The target is a bacterial YgiT-type zinc finger domain-containing protein.

Target sequence: MMKGLITICSECGNKTELREISIAFERKGVRATMSGIPAMVCPNCGEEYVPSGIASTVVDAVSRTIDGTVDLLKQTRMLRRQLVPEGKFAMQECLELALA

Starting binder sequence: GIEVRVSGDYLAITYLKDNIIYVMAAKINSDGTLSDIRVAKAKVDKDIKRVNDVRFVDDKEIVVFAKKKRTAIFYDVLN

Structure prediction before any mutation:
Amino acid sequence: MMKGLITICSECGNKTELREISIAFERKGVRATMSGIPAMVCPNCGEEYVPSGIASTVVDAVSRTIDGTVDLLKQTRMLRRQLVPEGKFAMQECLELALA
Amino acid sequence: GIEVRVSGDYLAITYLKDNIIYVMAAKINSDGTLSDIRVAKAKVDKDIKRVNDVRFVDDKEIVVFAKKKRTAIFYDVLN
Repeated sequence: MMKGLITICSECGNKTELREISIAFERKGVRATMSGIPAMVCPNCGEEYVPSGIASTVVDAVSRTIDGTVDLLKQTRMLRRQLVPEGKFAMQECLELALA
Repeated sequence: GIEVRVSGDYLAITYLKDNIIYVMAAKINSDGTLSDIRVAKAKVDKDIKRVNDVRFVDDKEIVVFAKKKRTAIFYDVLN
């Protein structure tokens, strides 16, 4: 059984519901949006509570994925400068992740 | 203000003031005592007003889940 579920909203006291949500994670100039994250959601005020075990796993997975992406971008930077004049990398890299 | 999050055996207490978040996280043992206590502070973005949850990636990095934004941002811990 999952432990650590927040069944009562700490903001308004209403019962929460189990839903799947998307969270955008930002790290080292990379934005990774993970979908399919189970969360207890308050239908009254909209607060969202990811169960503790899932939160820990998601944070670990996202951080590792972003680190890999950053390392790849660093390794290809010289080649990309040949393709893109002046080496203008102002844009945030975006990843789409999903839990199956 | 001060936010308190309890989820299973996880406890996080956060205090956000002047764009600095102060965090204490701990494991709650079956006898009610605390273990694995970690404390940190970090400078957060100005638009972070309230915090839903905070997790440690390691001793030098935390992730802050912002209330009502469906956004979680990783921050380096201050010295």

Every structure and every effect on binding described here comes from computation, and none has been measured in an experiment.

## Candidate 1: V63T

When it comes to V63T, predicted binding to the target gets far worse than that of the parent, the best design so far and at this point the starting one. Val63, on the binder's seventh strand, rests against Val59 of a target helix. Threonine is similar in size but swaps a methyl group for a hydroxyl, and the variant cannot be placed reliably on the target. This suggests that the contact needs to be nonpolar.

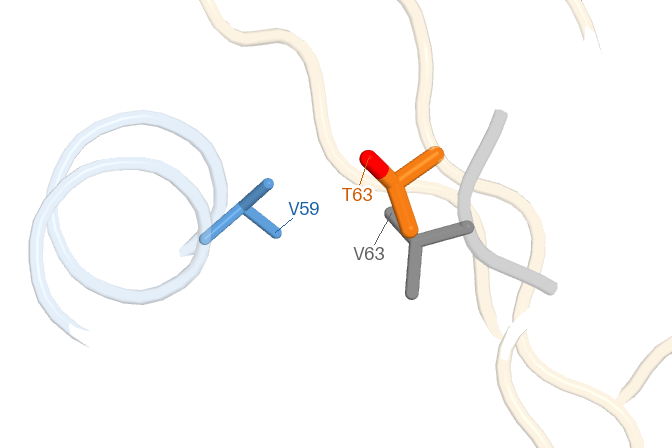
V63T laid onto the parent's pose beside target Val59, with the old side chain in gray, the new one in orange and the target in blue. The close-ups each come from a single predicted structure, whose polar contacts are dashed; some don't hold up in repeat predictions, and the text doesn't count them.

## Candidate 2: R70M+F74V

R70M+F74V versus the parent gives a large advantage in predicted binding to the parent. The binder's loop residue Arg70 forms a salt bridge with target Glu48, while Phe74, on its eighth strand, sits among target Phe25, Arg27, Val59, Val62 and Ser63. Methionine removes the charge, and valine is probably too small to replace the ring. No convincing complex emerges, and either edit could be responsible.

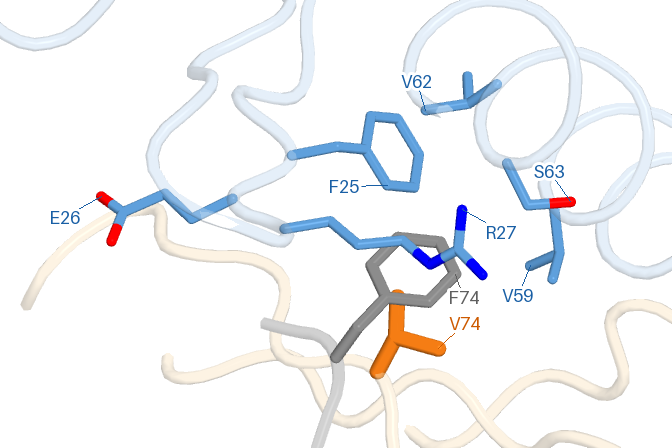
F74V laid onto the parent's pose, among target Phe25, Arg27, Val59, Val62 and Ser63.

## Candidate 3: R70G

The R70G variant's predicted affinity appears far lower than the parent's. Besides pairing with target Glu48, binder Arg70 lies against target Ile21 and makes a main-chain hydrogen bond with target Ala24. Glycine could in principle keep that bond, yet the binding mode becomes uncertain. Removing the whole side chain may leave this loop too flexible.

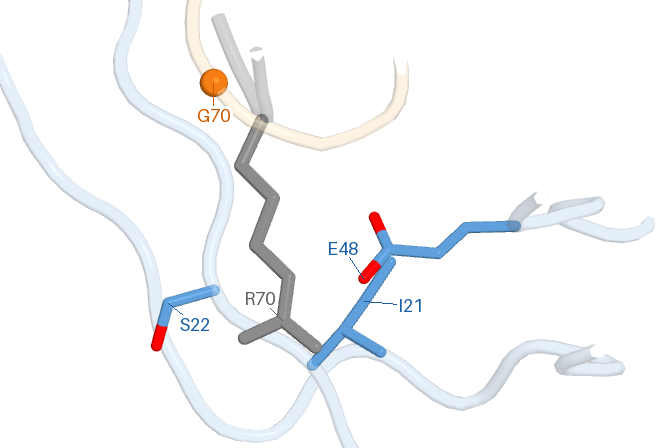
R70G near target Ile21, Ser22 and Glu48.

## Candidate 4: K67W+K68L

With K67W+K68L, modelled binding gets much worse. Both lysines lie in a binder loop against target Glu47, and Lys67 forms salt bridges with that residue and target Glu11. The variant has no well-defined position on the target, plausibly because two hydrophobic side chains are a poor match for an acidic patch.

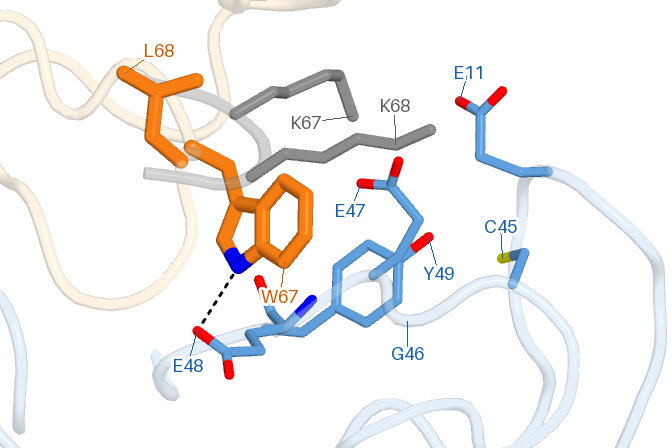
K67W+K68L with target Glu11 and the stretch from Cys45 to Tyr49.

## Candidate 5: V63W

Between V63W and the parent, predicted binding favors the parent by a wide margin. Tryptophan keeps the binder hydrophobic where Val63 met target Val59, but no dependable pose results. The indole is probably too bulky, which together with the threonine result points to a need for both small size and nonpolar character.

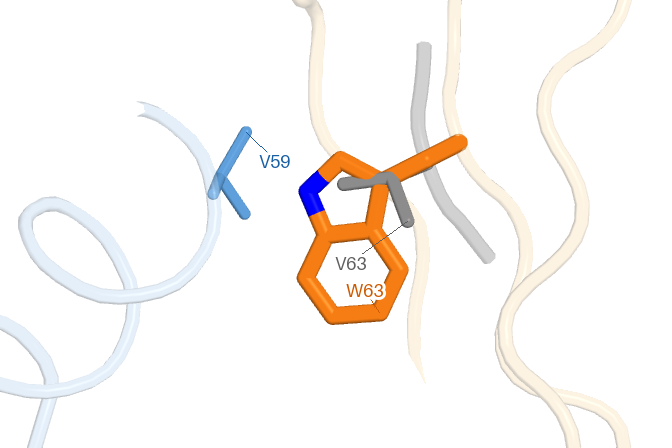
V63W beside target Val59.

## Candidate 6: R50I

Seemingly, the R50I variant's computed affinity is lower than the parent's. Arg50 reaches from a binder loop to form a salt bridge with target Glu11, whereas isoleucine makes no lasting contact. Binder Glu3 also ceases to lie near Glu11, but any relief of that repulsion apparently fails to repay the lost ion pair.

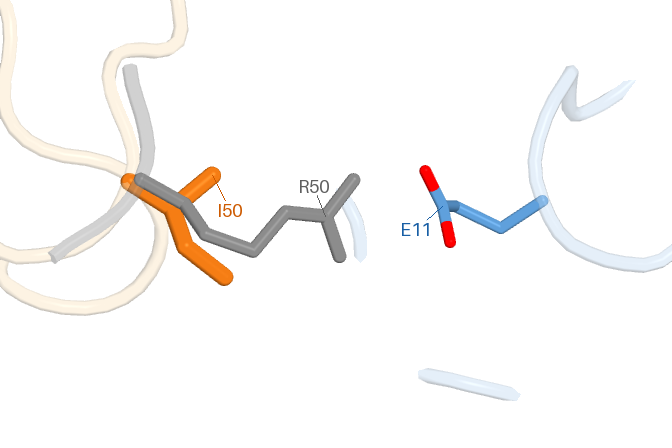
R50I with target Glu11.

## Candidate 7: R70S

As for R70S, predicted binding gets better. Serine gives up arginine's salt bridge with target Glu48 and its packing against target Ile21, but it hydrogen-bonds to Glu48 and preserves the main-chain bond with target Ala24. Binder Asn52 and the backbone of binder Lys68 also gain hydrogen bonds to target Glu47. A small polar side chain may let the loop settle while supplying an anchor that glycine lacks. R70S is carried forward.

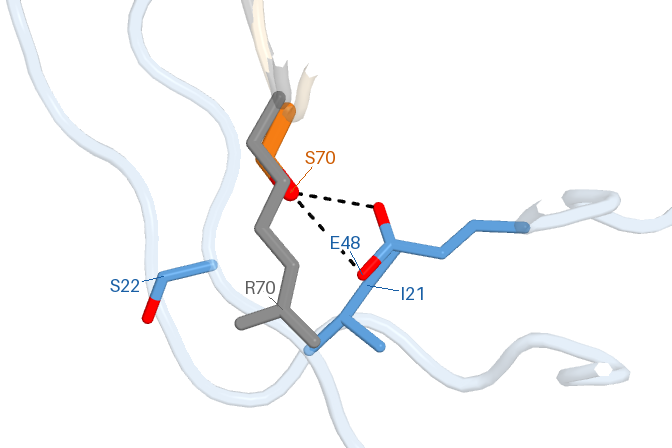
R70S near target Ile21, Ser22 and Glu48.

## Candidate 8: G8T+F74K

Setting G8T+F74K against the new parent leaves the parent far ahead in predicted binding. Binder Gly8 only grazes target Gly4, whereas binder Phe74 occupies a largely hydrophobic site between a target strand and helix. Placing a charge there seems the likelier problem, although the edits are not separated and the variant's pose is too uncertain to interpret.

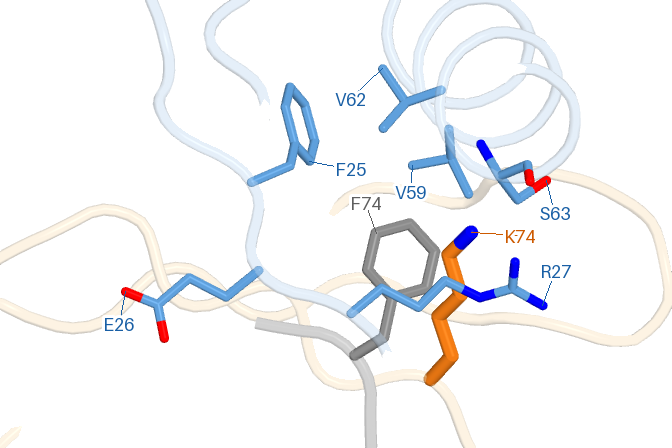
F74K laid onto the parent's pose, with target Phe25, Arg27, Val59, Val62 and Ser63.

## Candidate 9: I2P+Y10R

The expected affinity of I2P+Y10R is much lower than the parent's. Ile2, on the binder's first strand, has no persistent target contact, and Tyr10, on its second, only brushes target Ser52. These contacts do not explain why the variant lacks a credible pose. Proline may disturb the strand, and with it the binder's fold.

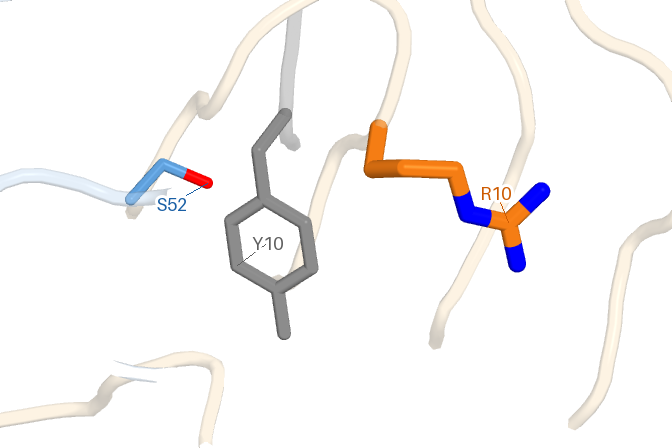
Y10R laid onto the parent's pose near target Ser52.

## Candidate 10: R55I+I73N

In the case of R55I+I73N, computed binding gets far worse. Arg55, on the binder's sixth strand, hydrogen-bonds to the side chain and backbone of target Ser52 and touches target Val59, while binder Ile73 leans on target Glu26. An isoleucine side chain cannot make those bonds, and asparagine is less suited to a strand than isoleucine. Either change might explain why no clear binding mode remains.

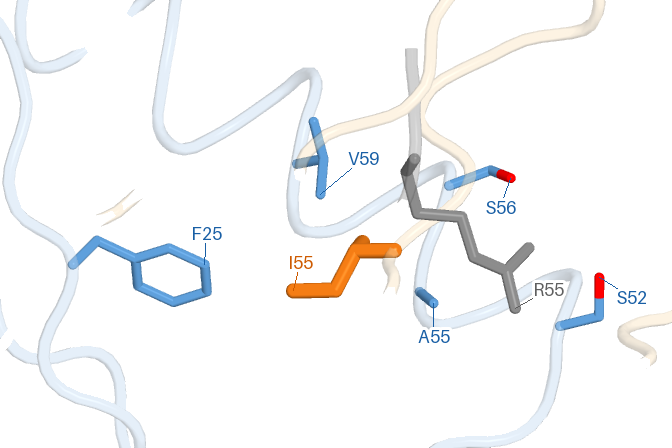
R55I laid onto the parent's pose, with target Phe25, Ser52, Ala55, Ser56 and Val59.

## Candidate 11: K67S

K67S versus the parent ends in a large predicted binding advantage for the parent. Binder Lys67 lies against target Glu11 and Glu47 and pairs with both charges. With short, neutral serine in its place, the complex is no longer modelled with confidence. Because this edit stands alone, it argues directly for a long, positive side chain here.

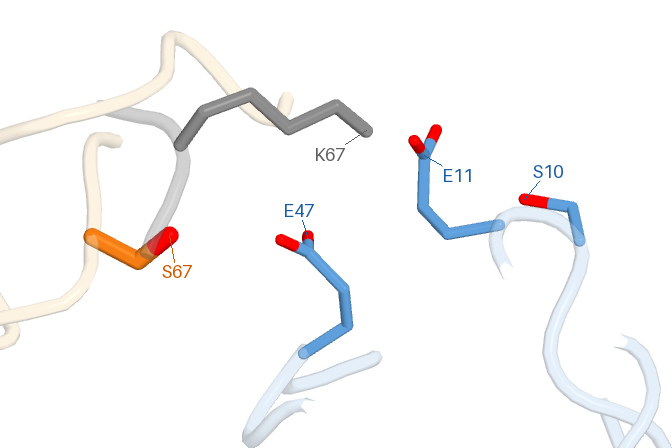
K67S with target Ser10, Glu11 and Glu47.

## Candidate 12: S7D+A66L

The S7D+A66L variant's predicted affinity appears higher than the parent's. The binder's loop residue Ser7 hydrogen-bonds to the backbones of target Gly4 and Ser52. Aspartate retains the Ser52 bond and fits against target Gly4, Ile6 and Ser52, although binder Arg55 loses its own bond to the Ser52 backbone. Binder position 66 has no stable target contact before or after. The gain could reflect closer loop packing or an effect of leucine on the seventh strand, and both edits are carried forward.

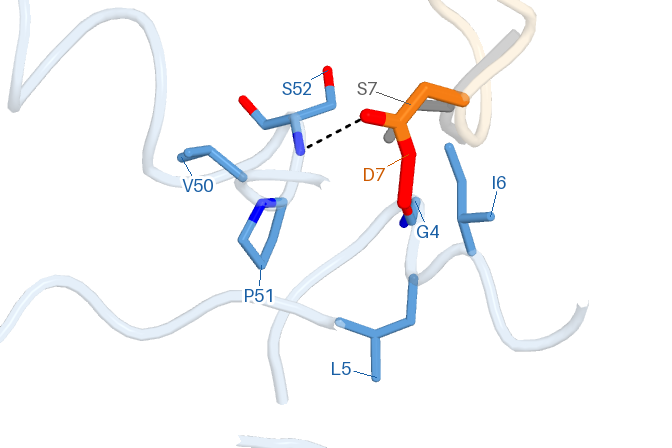
S7D among target Gly4 to Ile6 and Val50 to Ser52.

## Candidate 13: D7H+N52H

When it comes to D7H+N52H, modelled binding gets far worse. Binder Asp7 holds the contacts just described, and Asn52, on the binder's sixth strand, hydrogen-bonds to target Glu47 and the backbone of target Glu48. The variant finds no trustworthy placement. Imidazole rings may be too large for one or both of these close polar contacts.

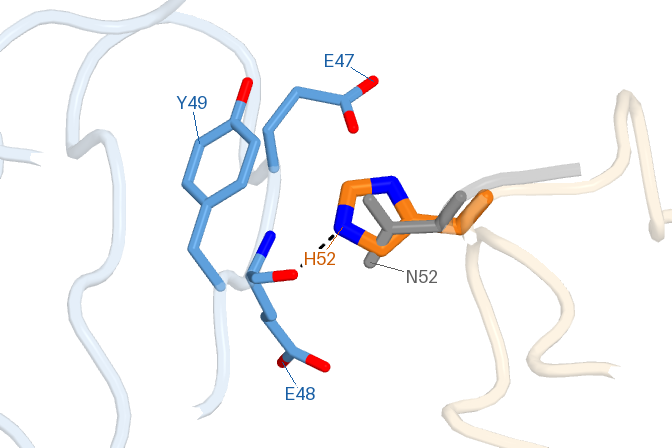
N52H beside target Glu47, Glu48 and Tyr49.

## Candidate 14: D9W+I73N

Comparing D9W+I73N with the parent, predicted binding strongly favors the parent. The binder's loop residue Asp9 has no regular partner on the target, while binder Ile73 contacts target Glu26, and the variant's pose is unresolved. I73N has now appeared in two large losses, which casts suspicion on it, though it is accompanied by another edit each time.

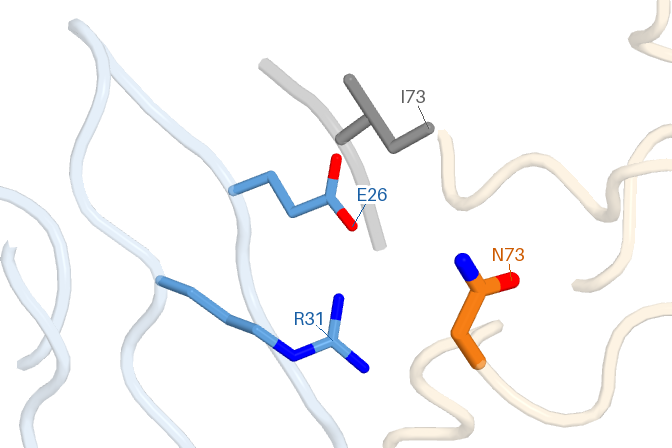
I73N laid onto the parent's pose, with target Glu26 and Arg31.

## Candidate 15: R50M+F74M

The computed affinity of R50M+F74M is far below the parent's. Binder Met50 loses the salt bridge to target Glu11, as isoleucine did. Binder Met74 keeps most of phenylalanine's neighbors but exchanges target Val59 for target Ile66. Elsewhere, binder Asn52 loses its hydrogen bond to target Glu47 and binder Ile73 leaves target Glu26, though some other contacts form. A flexible chain replacing the flat ring may compound the loss of charge.

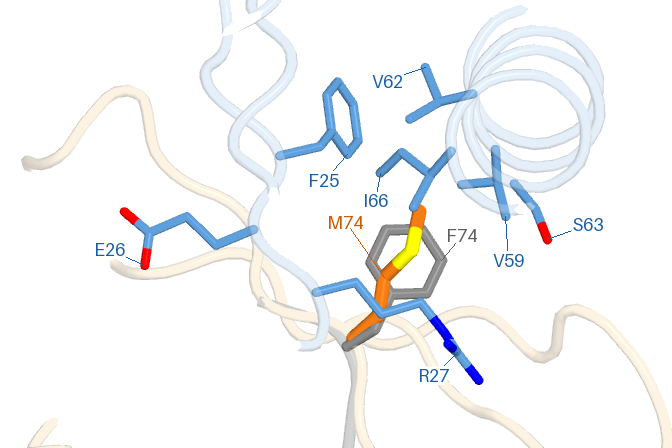
F74M among target Phe25, Arg27, Val59, Val62, Ser63 and Ile66.

## Candidate 16: G8D+R55F

With G8D+R55F, predicted binding gets better. Binder Asp8 hydrogen-bonds to the backbone of target Gly4, a residue that glycine scarcely reached. Binder Phe55 gives up arginine's hydrogen bond to target Ser52 and lies against both Ser52 and target Ala55. Nearby, binder Arg5 gains a bond to the Gly4 backbone, binder Asp7 bonds to Ser52, and binder Asp9 meets target Lys3. A firmer hold on the target's N-terminal loop and the ring's packing may both contribute, despite a few lost packing contacts. Both edits pass into the parent.

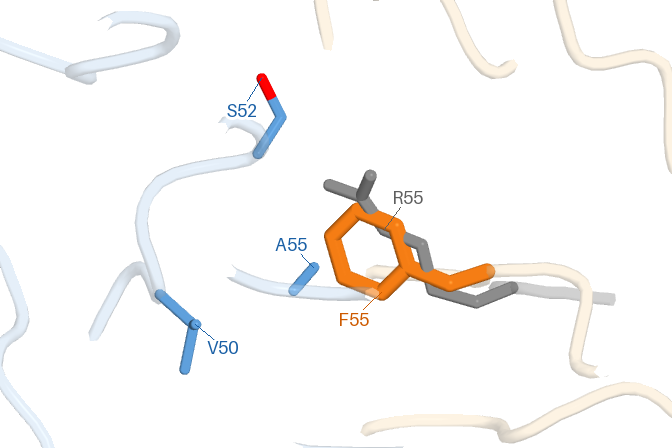
R55F with target Val50, Ser52 and Ala55.

## Candidate 17: Y10R+K68S

For Y10R+K68S versus the parent, the advantage in expected binding goes to the parent. Binder Arg10 touches target Ser52, as tyrosine does. Binder Ser68 keeps the backbone bond to target Glu47 and adds a side-chain bond, but loses lysine's contact with target Cys45. The recently gained links to target Gly4 and Lys3 also disappear, which may outweigh the new contacts.

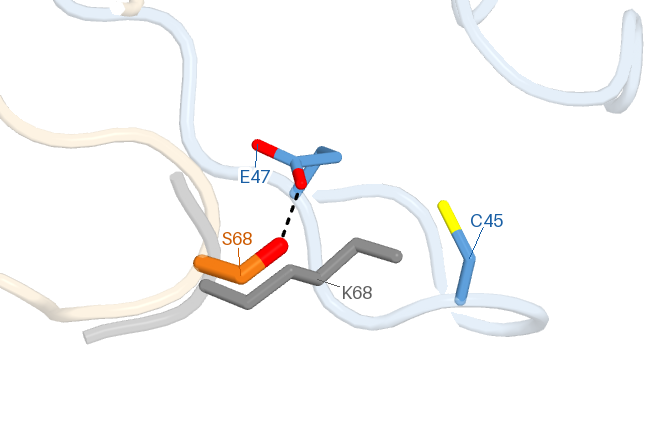
K68S beside target Cys45 and Glu47.

## Candidate 18: D8F+F74H

Seemingly, the D8F+F74H variant's predicted affinity is far lower than the parent's. Binder Phe8 cannot reproduce aspartate's hydrogen bond and hardly reaches target Gly4. Binder His74 stays in the phenylalanine site and adds a hydrogen bond to target Ser63, but loses contact with target Val59. A smaller, more polar ring probably suits this site less well, although its share of the loss is unknown.

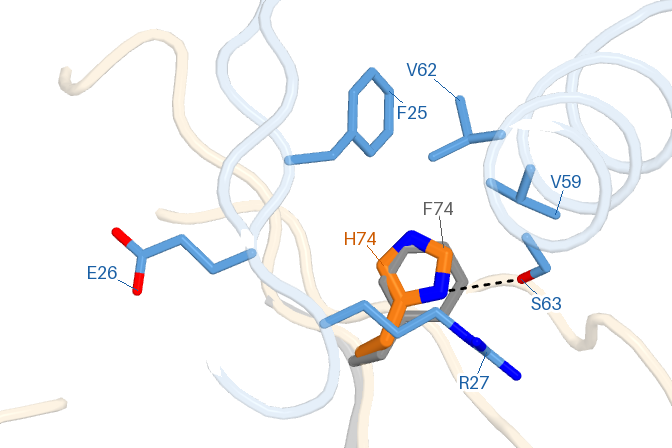
F74H among target Phe25, Arg27, Val59, Val62 and Ser63.

## Candidate 19: D7I+F65I

As for D7I+F65I, modelled binding gets much worse. Binder Ile7 trades aspartate's hydrogen bond with target Ser52 for packing against target Ile6 and Pro51, and binder Arg5 shifts from the backbones of target Gly4 and Val50 to that of Glu48. On the binder's seventh strand, Phe65 covers target Ile23 and Phe25, whereas isoleucine maintains neither contact. Both the altered polar network and the lost aromatic packing are plausible causes.

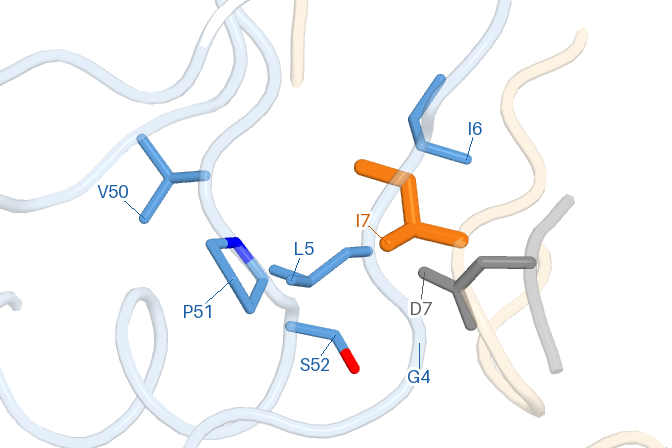
D7I among target Gly4 to Ile6 and Val50 to Ser52.

## The resulting design and the target's preferences

Candidate 16 is the best design overall. It carries S7D+G8D+R55F+A66L+R70S and is predicted to bind far better than the starting design, through a confidently modelled interface.

Final binder sequence: GIEVRVDDDYLAITYLKDNIIYVMAAKINSDGTLSDIRVAKAKVDKDIKRVNDVFFVDDKEIVVFLKKKSTAIFYDVLN

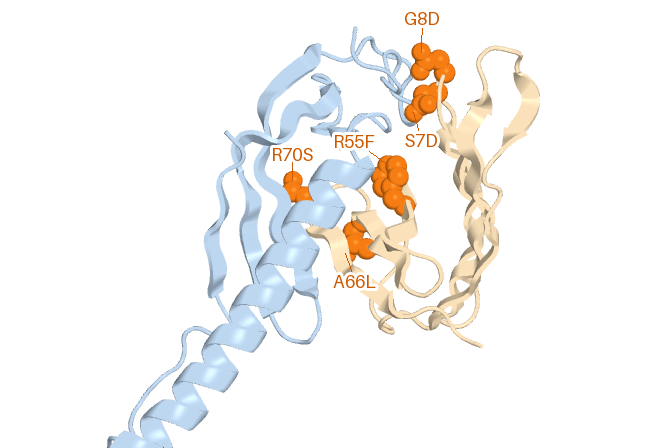
The whole final complex, with the target in pale blue, the binder in pale orange and the side chains that differ from the start as orange spheres.

The predictions favor a binder that pairs its backbone with target Ala24 and Glu26, here through positions 70, 72 and 74, and covers the adjoining hydrophobic surface. On the binder, that means phenylalanine at 74 between the target's strand and helix, a compact nonpolar valine at 63 against target Val59, and probably Phe65 and Ile73 alongside. Of these side chains, only Val63 is tested by single edits.

Around target Glu11 and Glu47, the predictions favor positive charge at binder positions 50 and 67, supported by hydrogen bonds from binder Asn52. At binder position 70, a small polar serine does better than arginine, even at the cost of a salt bridge. Near target Gly4, Ser52 and Ala55, they favor aspartates at binder positions 7 and 8 and phenylalanine at 55, although each arrives with a second edit.

The changes to avoid in the binder, by the same predictions, are removing the charge at 50 or 67, placing a polar or bulky residue at 63, and using glycine at 70. Paired edits also caution against smaller, flexible or polar replacements for Phe74, asparagine at 73, and proline in the first strand.